Researcher: The target is a DUF6946 family protein from Hyphomicrobiales, possibly a single domain of it, and the binder is a nanobody.

Target: MSAIYVPSRGSSDWQRLLADPEKHWRVGYSAVSLAECWEAARGLPNEIRQLLSSVGSSTELLLALPEHKVPLPGSHRGKSQNDLFALIRVGDQTLAAMVEGKVDESFDKPLGEWLVNASAGKRERLAFICDLLGLPQPLPNTIRYQLLHRTASAIIEAQRFKTDMAAMIVHSFSEKRSWYADFAAFVSLFGVDAEPDRLICVRPERTPSLYLGWATGARLGVGSTESSI

Starting nanobody: QWQLVESGGGLVQAGGSLRLSCTASGFTIEDAIIGWYRQTAGNEREWVALILPDGGTYYADSVKGRFTISRDNAKNTVYLQMNSLKPEDTAVYYCTALNLGSKGRASELYWGQGTPVTVSS

The two are predicted to dock like this:
């Protein structure tokens, strides 16, 4: 083992980092599922390793930071909170990944709702994000703001740590693949089609190159067969 | 070529203070992620503190409020200031550095050889 990461004594340490533990720390919900999956793996979960296999022959988790915040312009206090930030070696390259855990929760507000009575700061932030991602405005009102800011955060951290690649990965624990359509709509903004369990290059010609992915995980404690301890 | 050298360990009375240093040679710490770990006999290494290139710091609950990690890029050195020491802090302290590398070059993780700290009651 040669990874440096913010260690935890178990998934309960992830709970203390949440903005609202009482609201978000519930069995069968994304925060618990993500924490338990990554802690049990003691490295990259199998479904993440499989997702990454399309972009490199070997993978190694170098650093993982739960509940990672990335400052965004347009507000002195605006930050993008991300469920997990991971630095990963992929072959002879490096990847900065923002990982979003999902079960049945939506990706928060669509852009149309997020923009209602939006301040100049919010509009400036959206313009920054769109420019960073290479997306012309206006975007469809149904696009989820959470996907935008977490993808921007991946690029920002990739630039800061000088990684070769950036990714935003939805680590889904939903049996029904809940909210996959919103992810697919977001991917389509880049002119490519999403596919489950495949990391999709959406911006190959810039450094860092940008990828979006949907990894299928298993939800703990919900009618599933035992797969690991 | 690449080295991390810890210093500043030793014997101290409970309630006292020590400052550990970790000096890098062969690379600059400015873009590296630096950590401190400790190990008691017969146990796994325990994470203590972490400092990111942007200055962000993280601490284990057992040392929070008592230990402070800092860096001096001009001296290529990271410090761990340990205050209000307890006998439970007795361990060998290791410095680590993660240098991510660049395109075509693998990331590199380095460990120091360790510096012993003994806190007597």

What is the site like?

Modeller: It combines the target's N-terminal loop, strands bearing Leu62, Leu63, Leu65 and Leu87, and a helix bearing Arg160 and Phe161. All structures and binding effects here are model predictions, and experiments might show something different. Numbering is sequential along each chain, with no antibody scheme.

Researcher: Each trial is compared with the best design so far, the reference. What does Pro53Ile/Lys103Phe do to the starting nanobody?

Modeller: Predicted binding is reduced. Neither Pro53 in CDR2 nor Lys103 in CDR3 has a steady target contact, and the variant cannot be placed reliably, so contacts don't explain the result.

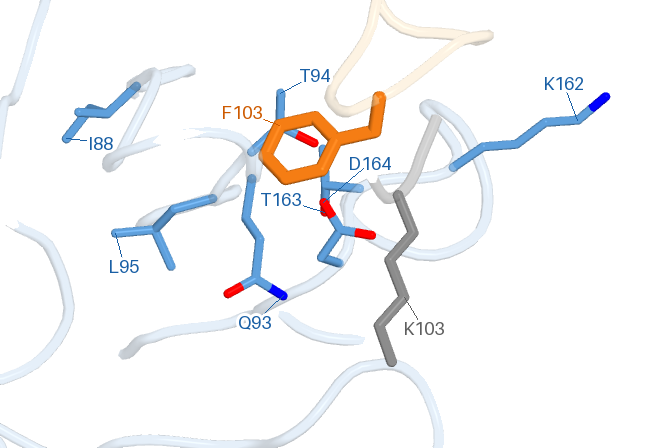
Lys103Phe laid onto the earlier pose near target Thr94, Lys162 and Asp164, with the old side chain gray, the new orange and the target blue. Dashes in these pictures mark polar contacts in a single prediction; a bond that most other predictions lack is treated as absent in the text.

Researcher: And Ile33Tyr, in CDR1?

Modeller: It comes out behind in the prediction. Ile33 rests against target Phe161, while the tyrosine variant has no dependable pose. A larger, more polar side chain may not fit there.

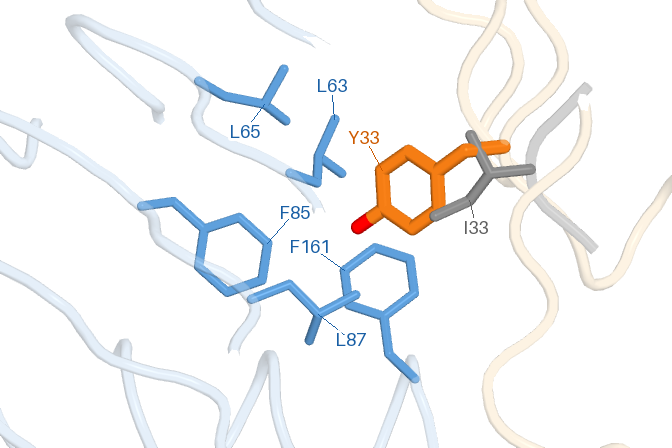
Ile33Tyr beside target Leu63, Leu87 and Phe161.

Researcher: What about Leu52Phe, in CDR2?

Modeller: Predicted binding is improved, making this the reference. Leu52 has no consistent partner, but phenylalanine reaches target Leu63, Leu65, Arg160 and Phe161, so its broad ring probably fills a largely hydrophobic gap. In the framework, Tyr37 also gains contact with target Ile4, and Glu46 a salt bridge with target Arg9.

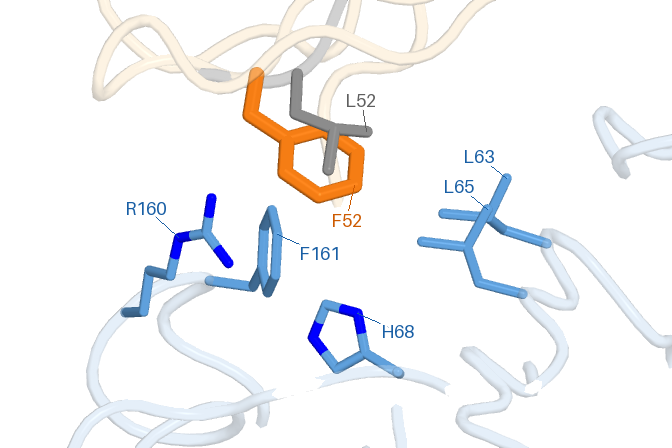
Leu52Phe among target Leu63, Leu65, Arg160 and Phe161.

Researcher: How does Phe52Leu/Leu109Thr fare?

Modeller: It is predicted to bind more weakly. Leu52 keeps only target Phe161, and position 109 in CDR3 trades target Ser2 and Ile4 for Met1. Polar links also disappear, including binder Glu44's salt bridge with target Arg42. Both substitutions remove hydrophobic surface, so either could be responsible.

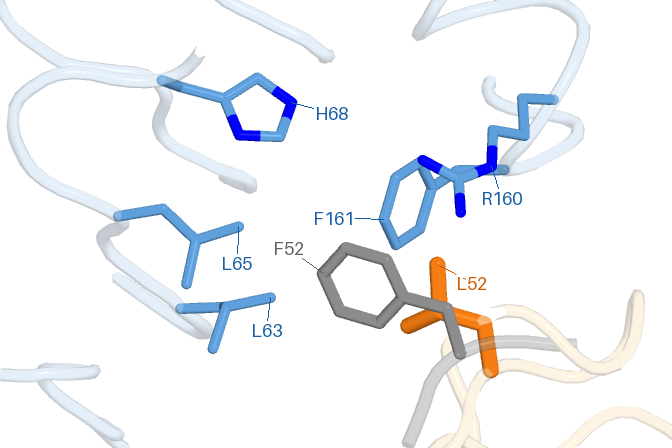
Phe52Leu near target Leu63, Leu65 and Phe161.

Researcher: And Ile33Leu/Asp54Glu?

Modeller: It is far less likely to bind, by the model. In the reference, Ile33 meets target Phe161 and CDR2's Asp54 pairs with target Arg160; the variant's placement is uncertain. Both substitutions preserve chemistry, suggesting that shape or length matters at one or both positions.

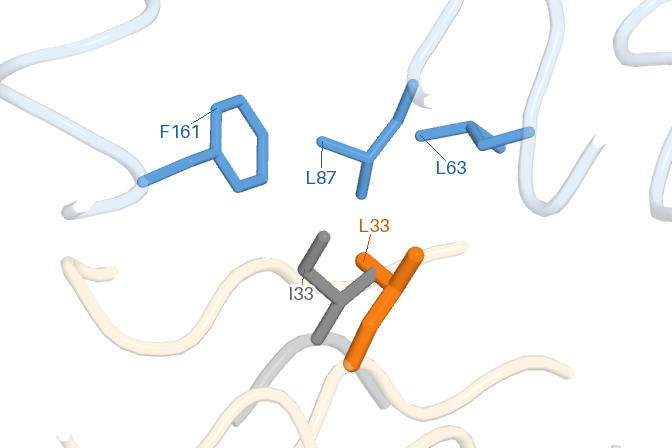
Ile33Leu beside target Leu63, Leu87 and Phe161.

Researcher: What happens with Phe52Met/Lys103Asn?

Modeller: The prediction puts it behind. Met52 retains target Leu65 and Phe161 but not Leu63 or Arg160, and position 103 loses the reference's backbone hydrogen bond to target Asp164. Binder Pro53 gains target Phe161, but framework contacts with the target's N-terminal loop thin out. A flexible chain may replace the ring poorly.

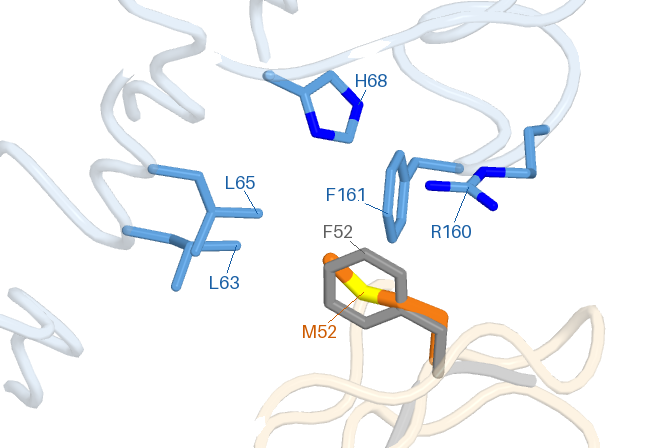
Phe52Met with target Leu63, Leu65, Arg160 and Phe161.

Researcher: And Phe52Ile/Thr96Ile?

Modeller: Predicted binding is reduced. Ile52 touches target Arg160 and Phe161 but misses the leucines, while either residue at CDR3 position 96 meets target Ile4. The framework salt bridges to target Arg9 and Arg42 also go. Losing the ring is a plausible cause, though not isolated here.

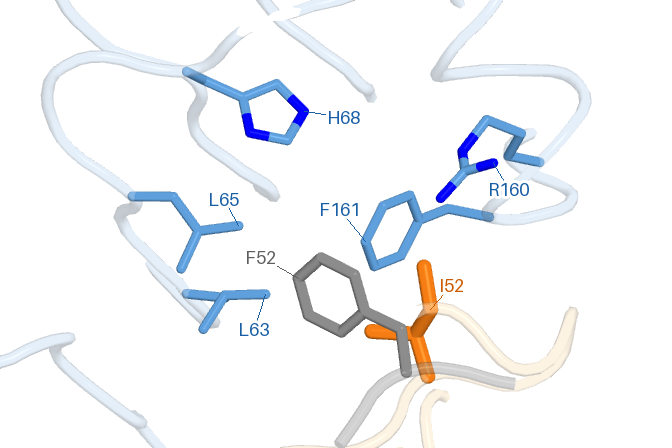
Phe52Ile near target Leu65, Arg160 and Phe161.

Researcher: What of Lys103Gly/Ser107Ala, both in CDR3?

Modeller: Predicted binding is essentially unchanged, so the reference stays. Gly103 loses the hydrogen bond to target Asp164, which therefore seems dispensable. Either residue at 107 only grazes target Leu62, Arg89 and Thr94.

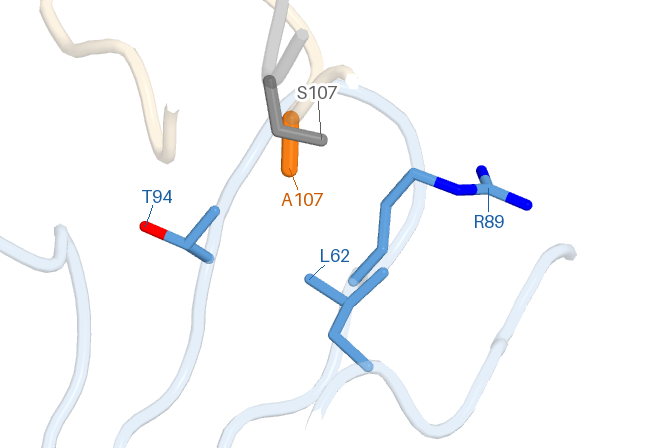
Ser107Ala near target Leu62, Arg89 and Thr94.

Researcher: And Ser107Ala/Leu109Ile?

Modeller: This comes out ahead in the prediction, and both substitutions carry forward. Position 107 remains marginal, while 109 keeps target Ser2 and shifts from target Ile4 to Leu62. The bond to target Asp164 goes again. Isoleucine's branching may suit the hydrophobic strand, although no trial tests it alone.

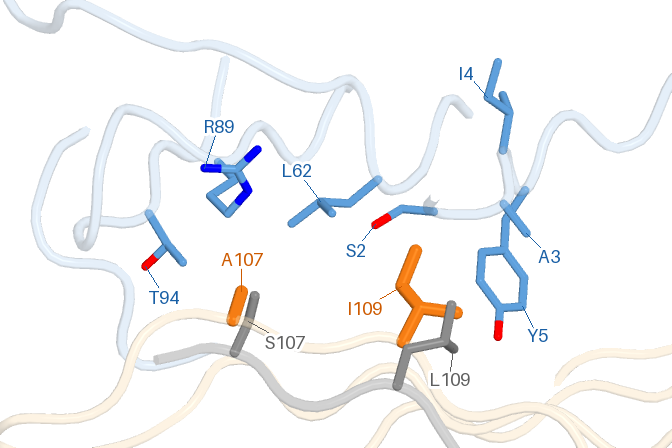
Leu109Ile and Ser107Ala with target Ser2, Ile4, Leu62 and Arg89.

Researcher: What does Gly56Glu do in CDR2?

Modeller: It is predicted to bind more tightly and becomes the reference. Glycine has no stable contact, whereas glutamate forms a salt bridge with target Arg160, also the partner of binder Asp54. The added charge pairing apparently outweighs binder Trp47 losing contact with target Pro7.

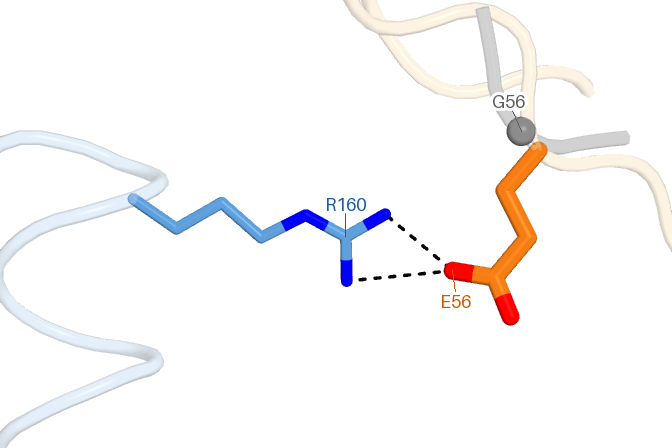
Gly56Glu beside target Arg160.

Researcher: How about Asp31Glu/Tyr58Lys?

Modeller: The pair is more likely to bind, by the model, and both are kept. In CDR1, Asp31 only brushes target Lys162, while the longer glutamate forms a salt bridge. In CDR2, Lys58 preserves tyrosine's contact with target Leu65 but drops its hydrogen bond to target His68. Binder Phe52 also loses target Leu63 and Arg160. The new bridge may help, but the two substitutions' effects are not separated.

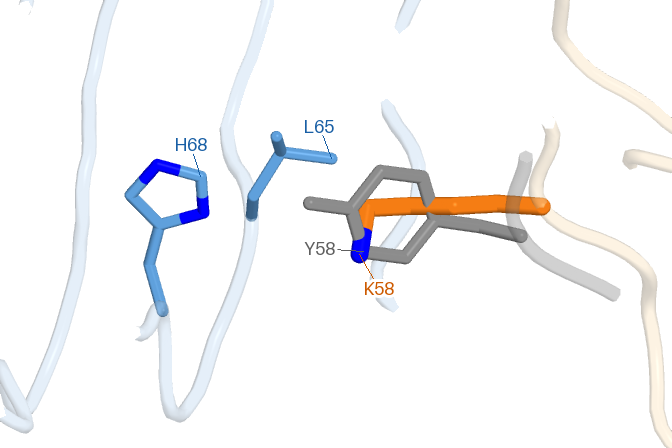
Tyr58Lys beside target Leu65 and His68.

Researcher: And Leu50Tyr/Leu98Pro?

Modeller: Predicted binding is greatly reduced. In CDR2, Leu50 lightly touches target Ile4, Val6, Leu63 and Leu65, while tyrosine presses against Leu63. In CDR3, proline gives up most of Leu98's contact with target Leu62. Despite gains elsewhere, contacts with target Lys162 and Val6 vanish. Tyrosine may crowd the interface, or proline may distort the backbone.

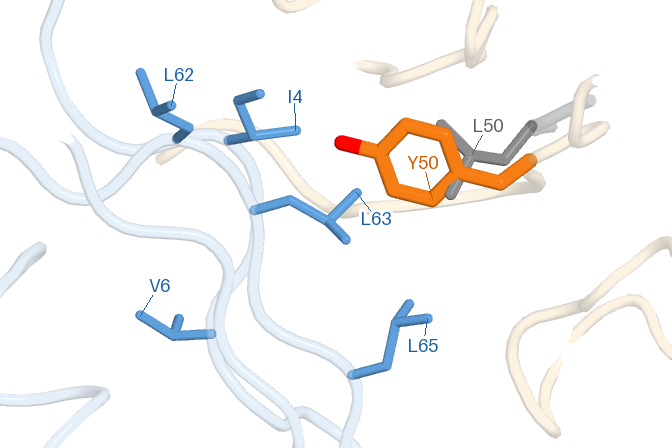
Leu50Tyr among target Ile4, Val6, Leu63 and Leu65.

Researcher: What comes of Glu31Trp/Phe52Ile?

Modeller: It is less likely to bind, by the model. Trp31 forfeits the salt bridge to target Lys162 and finds no replacement. Ile52 keeps target Phe161 and adds Arg160, but that apparently cannot offset losing the charge, the ring, or both.

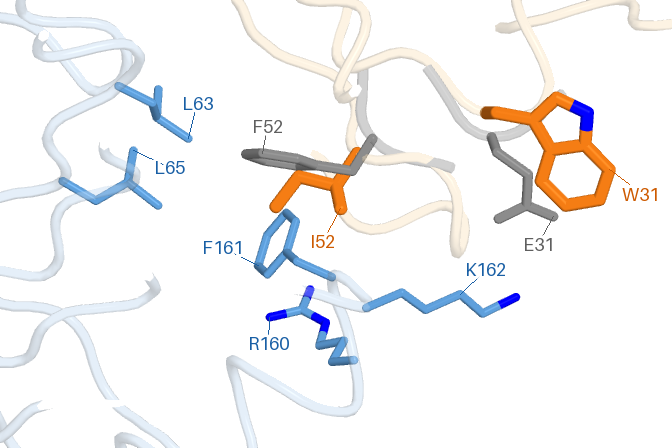
Phe52Ile and Glu31Trp near target Arg160, Phe161 and Lys162.

Researcher: And Ser102Gly, in CDR3?

Modeller: The prediction is about level, so serine stays. Neither residue engages the target steadily, and small packing shifts around target Ile4, Tyr5 and Leu62 bring no evident benefit.

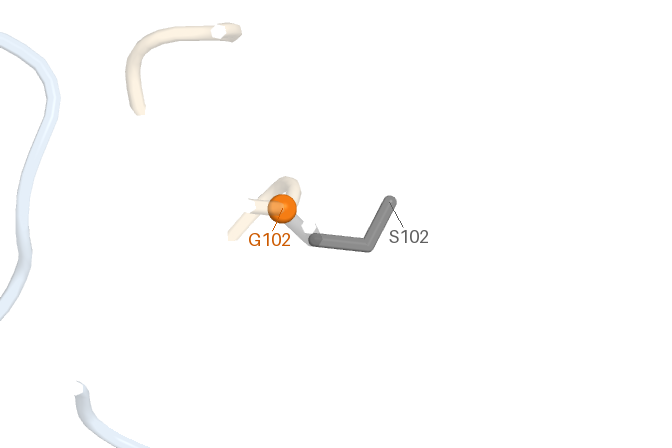
Ser102Gly, with no target residue close enough to draw.

Researcher: How does Glu31Asp/Phe52Leu compare?

Modeller: It is predicted to bind more weakly. Asp31 still pairs with target Lys162 and Leu52 still meets target Phe161, so the contacts don't explain the drop. Leucine's smaller surface would fit the earlier results at 52.

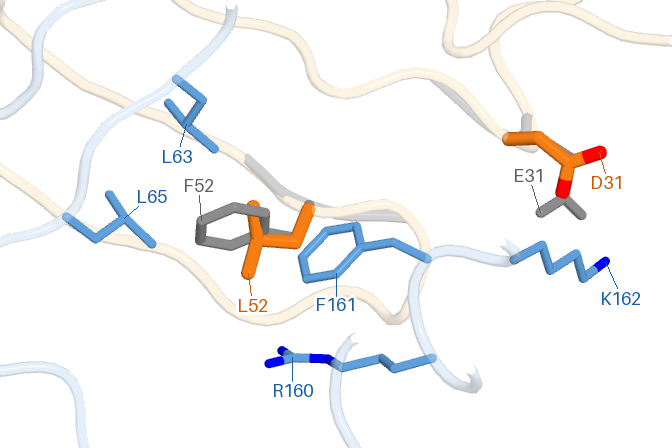
Phe52Leu and Glu31Asp near target Phe161 and Lys162.

Researcher: What about Ala106Pro, in CDR3?

Modeller: Predicted binding is about the same, and the reference stands. Both residues lie against target Asp92, so the loop seems to tolerate proline's rigidity without profiting from it.

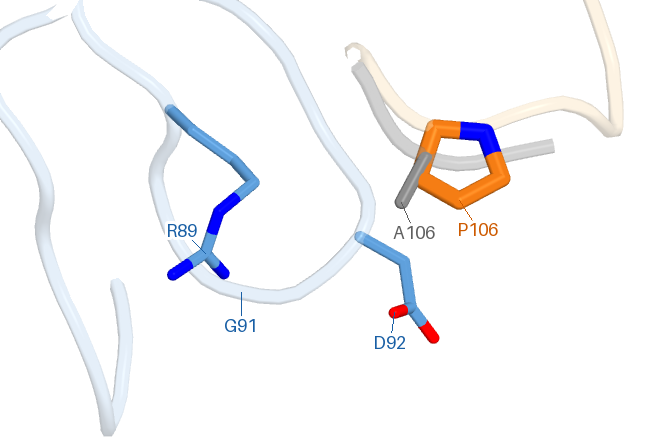
Ala106Pro beside target Arg89, Gly91 and Asp92.

Researcher: And Pro53Met, in CDR2?

Modeller: It comes out roughly even in the prediction and is not kept. Methionine turns a glancing contact with target Phe161 into fuller packing, and binder Leu50 gains target Ile4, but binder Glu31 loses its bridge to target Lys162. These changes may cancel.

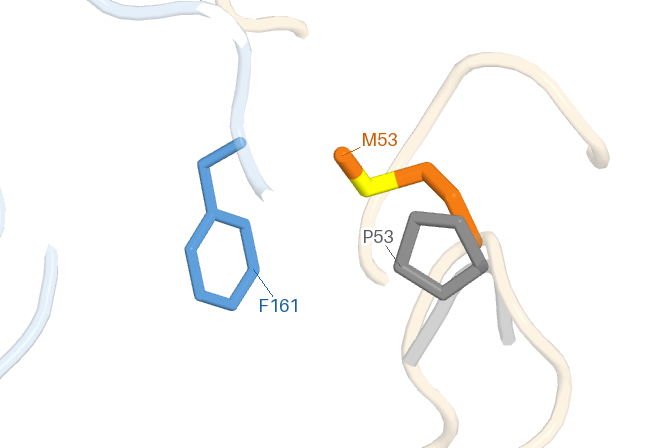
Pro53Met beside target Phe161.

Researcher: Which design is best overall?

Modeller: The one carrying Asp31Glu/Leu52Phe/Gly56Glu/Tyr58Lys/Ser107Ala/Leu109Ile. It comes out far ahead of the start in the prediction, with a confidently modelled interface.

Final nanobody: QWQLVESGGGLVQAGGSLRLSCTASGFTIEEAIIGWYRQTAGNEREWVALIFPDGETKYADSVKGRFTISRDNAKNTVYLQMNSLKPEDTAVYYCTALNLGSKGRAAEIYWGQGTPVTVSS

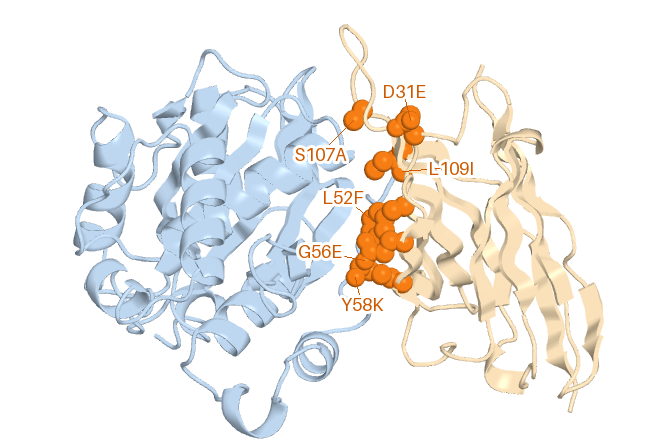
The final complex, with the target pale blue, the binder pale orange and side chains that differ from the start as orange spheres.

Researcher: So what does this target want from a binder?

Modeller: The predictions favor a hydrophobic center edged with acidic residues. Binder Ile33, Phe52 and Leu100 gather around target Phe161, with an aromatic ring preferred at 52. Binder Tyr37, Trp47, Thr96, Leu98 and Ile109 cover the target's N-terminal loop and Leu62, while binder Lys58 lies against target Leu65.

Around that center, binder Asp54 and Glu56 pair with target Arg160, and binder Glu31 with target Lys162. Framework Glu44, Glu46 and Asp61 meet target Arg42, Arg9 and Arg16, respectively.

The predictions disfavor tyrosine at 33 and every variant that replaces Phe52, though each of those carries a second substitution. They most strongly disfavor the pairs Ile33Leu/Asp54Glu and Leu50Tyr/Leu98Pro, so those four positions are best left as they are.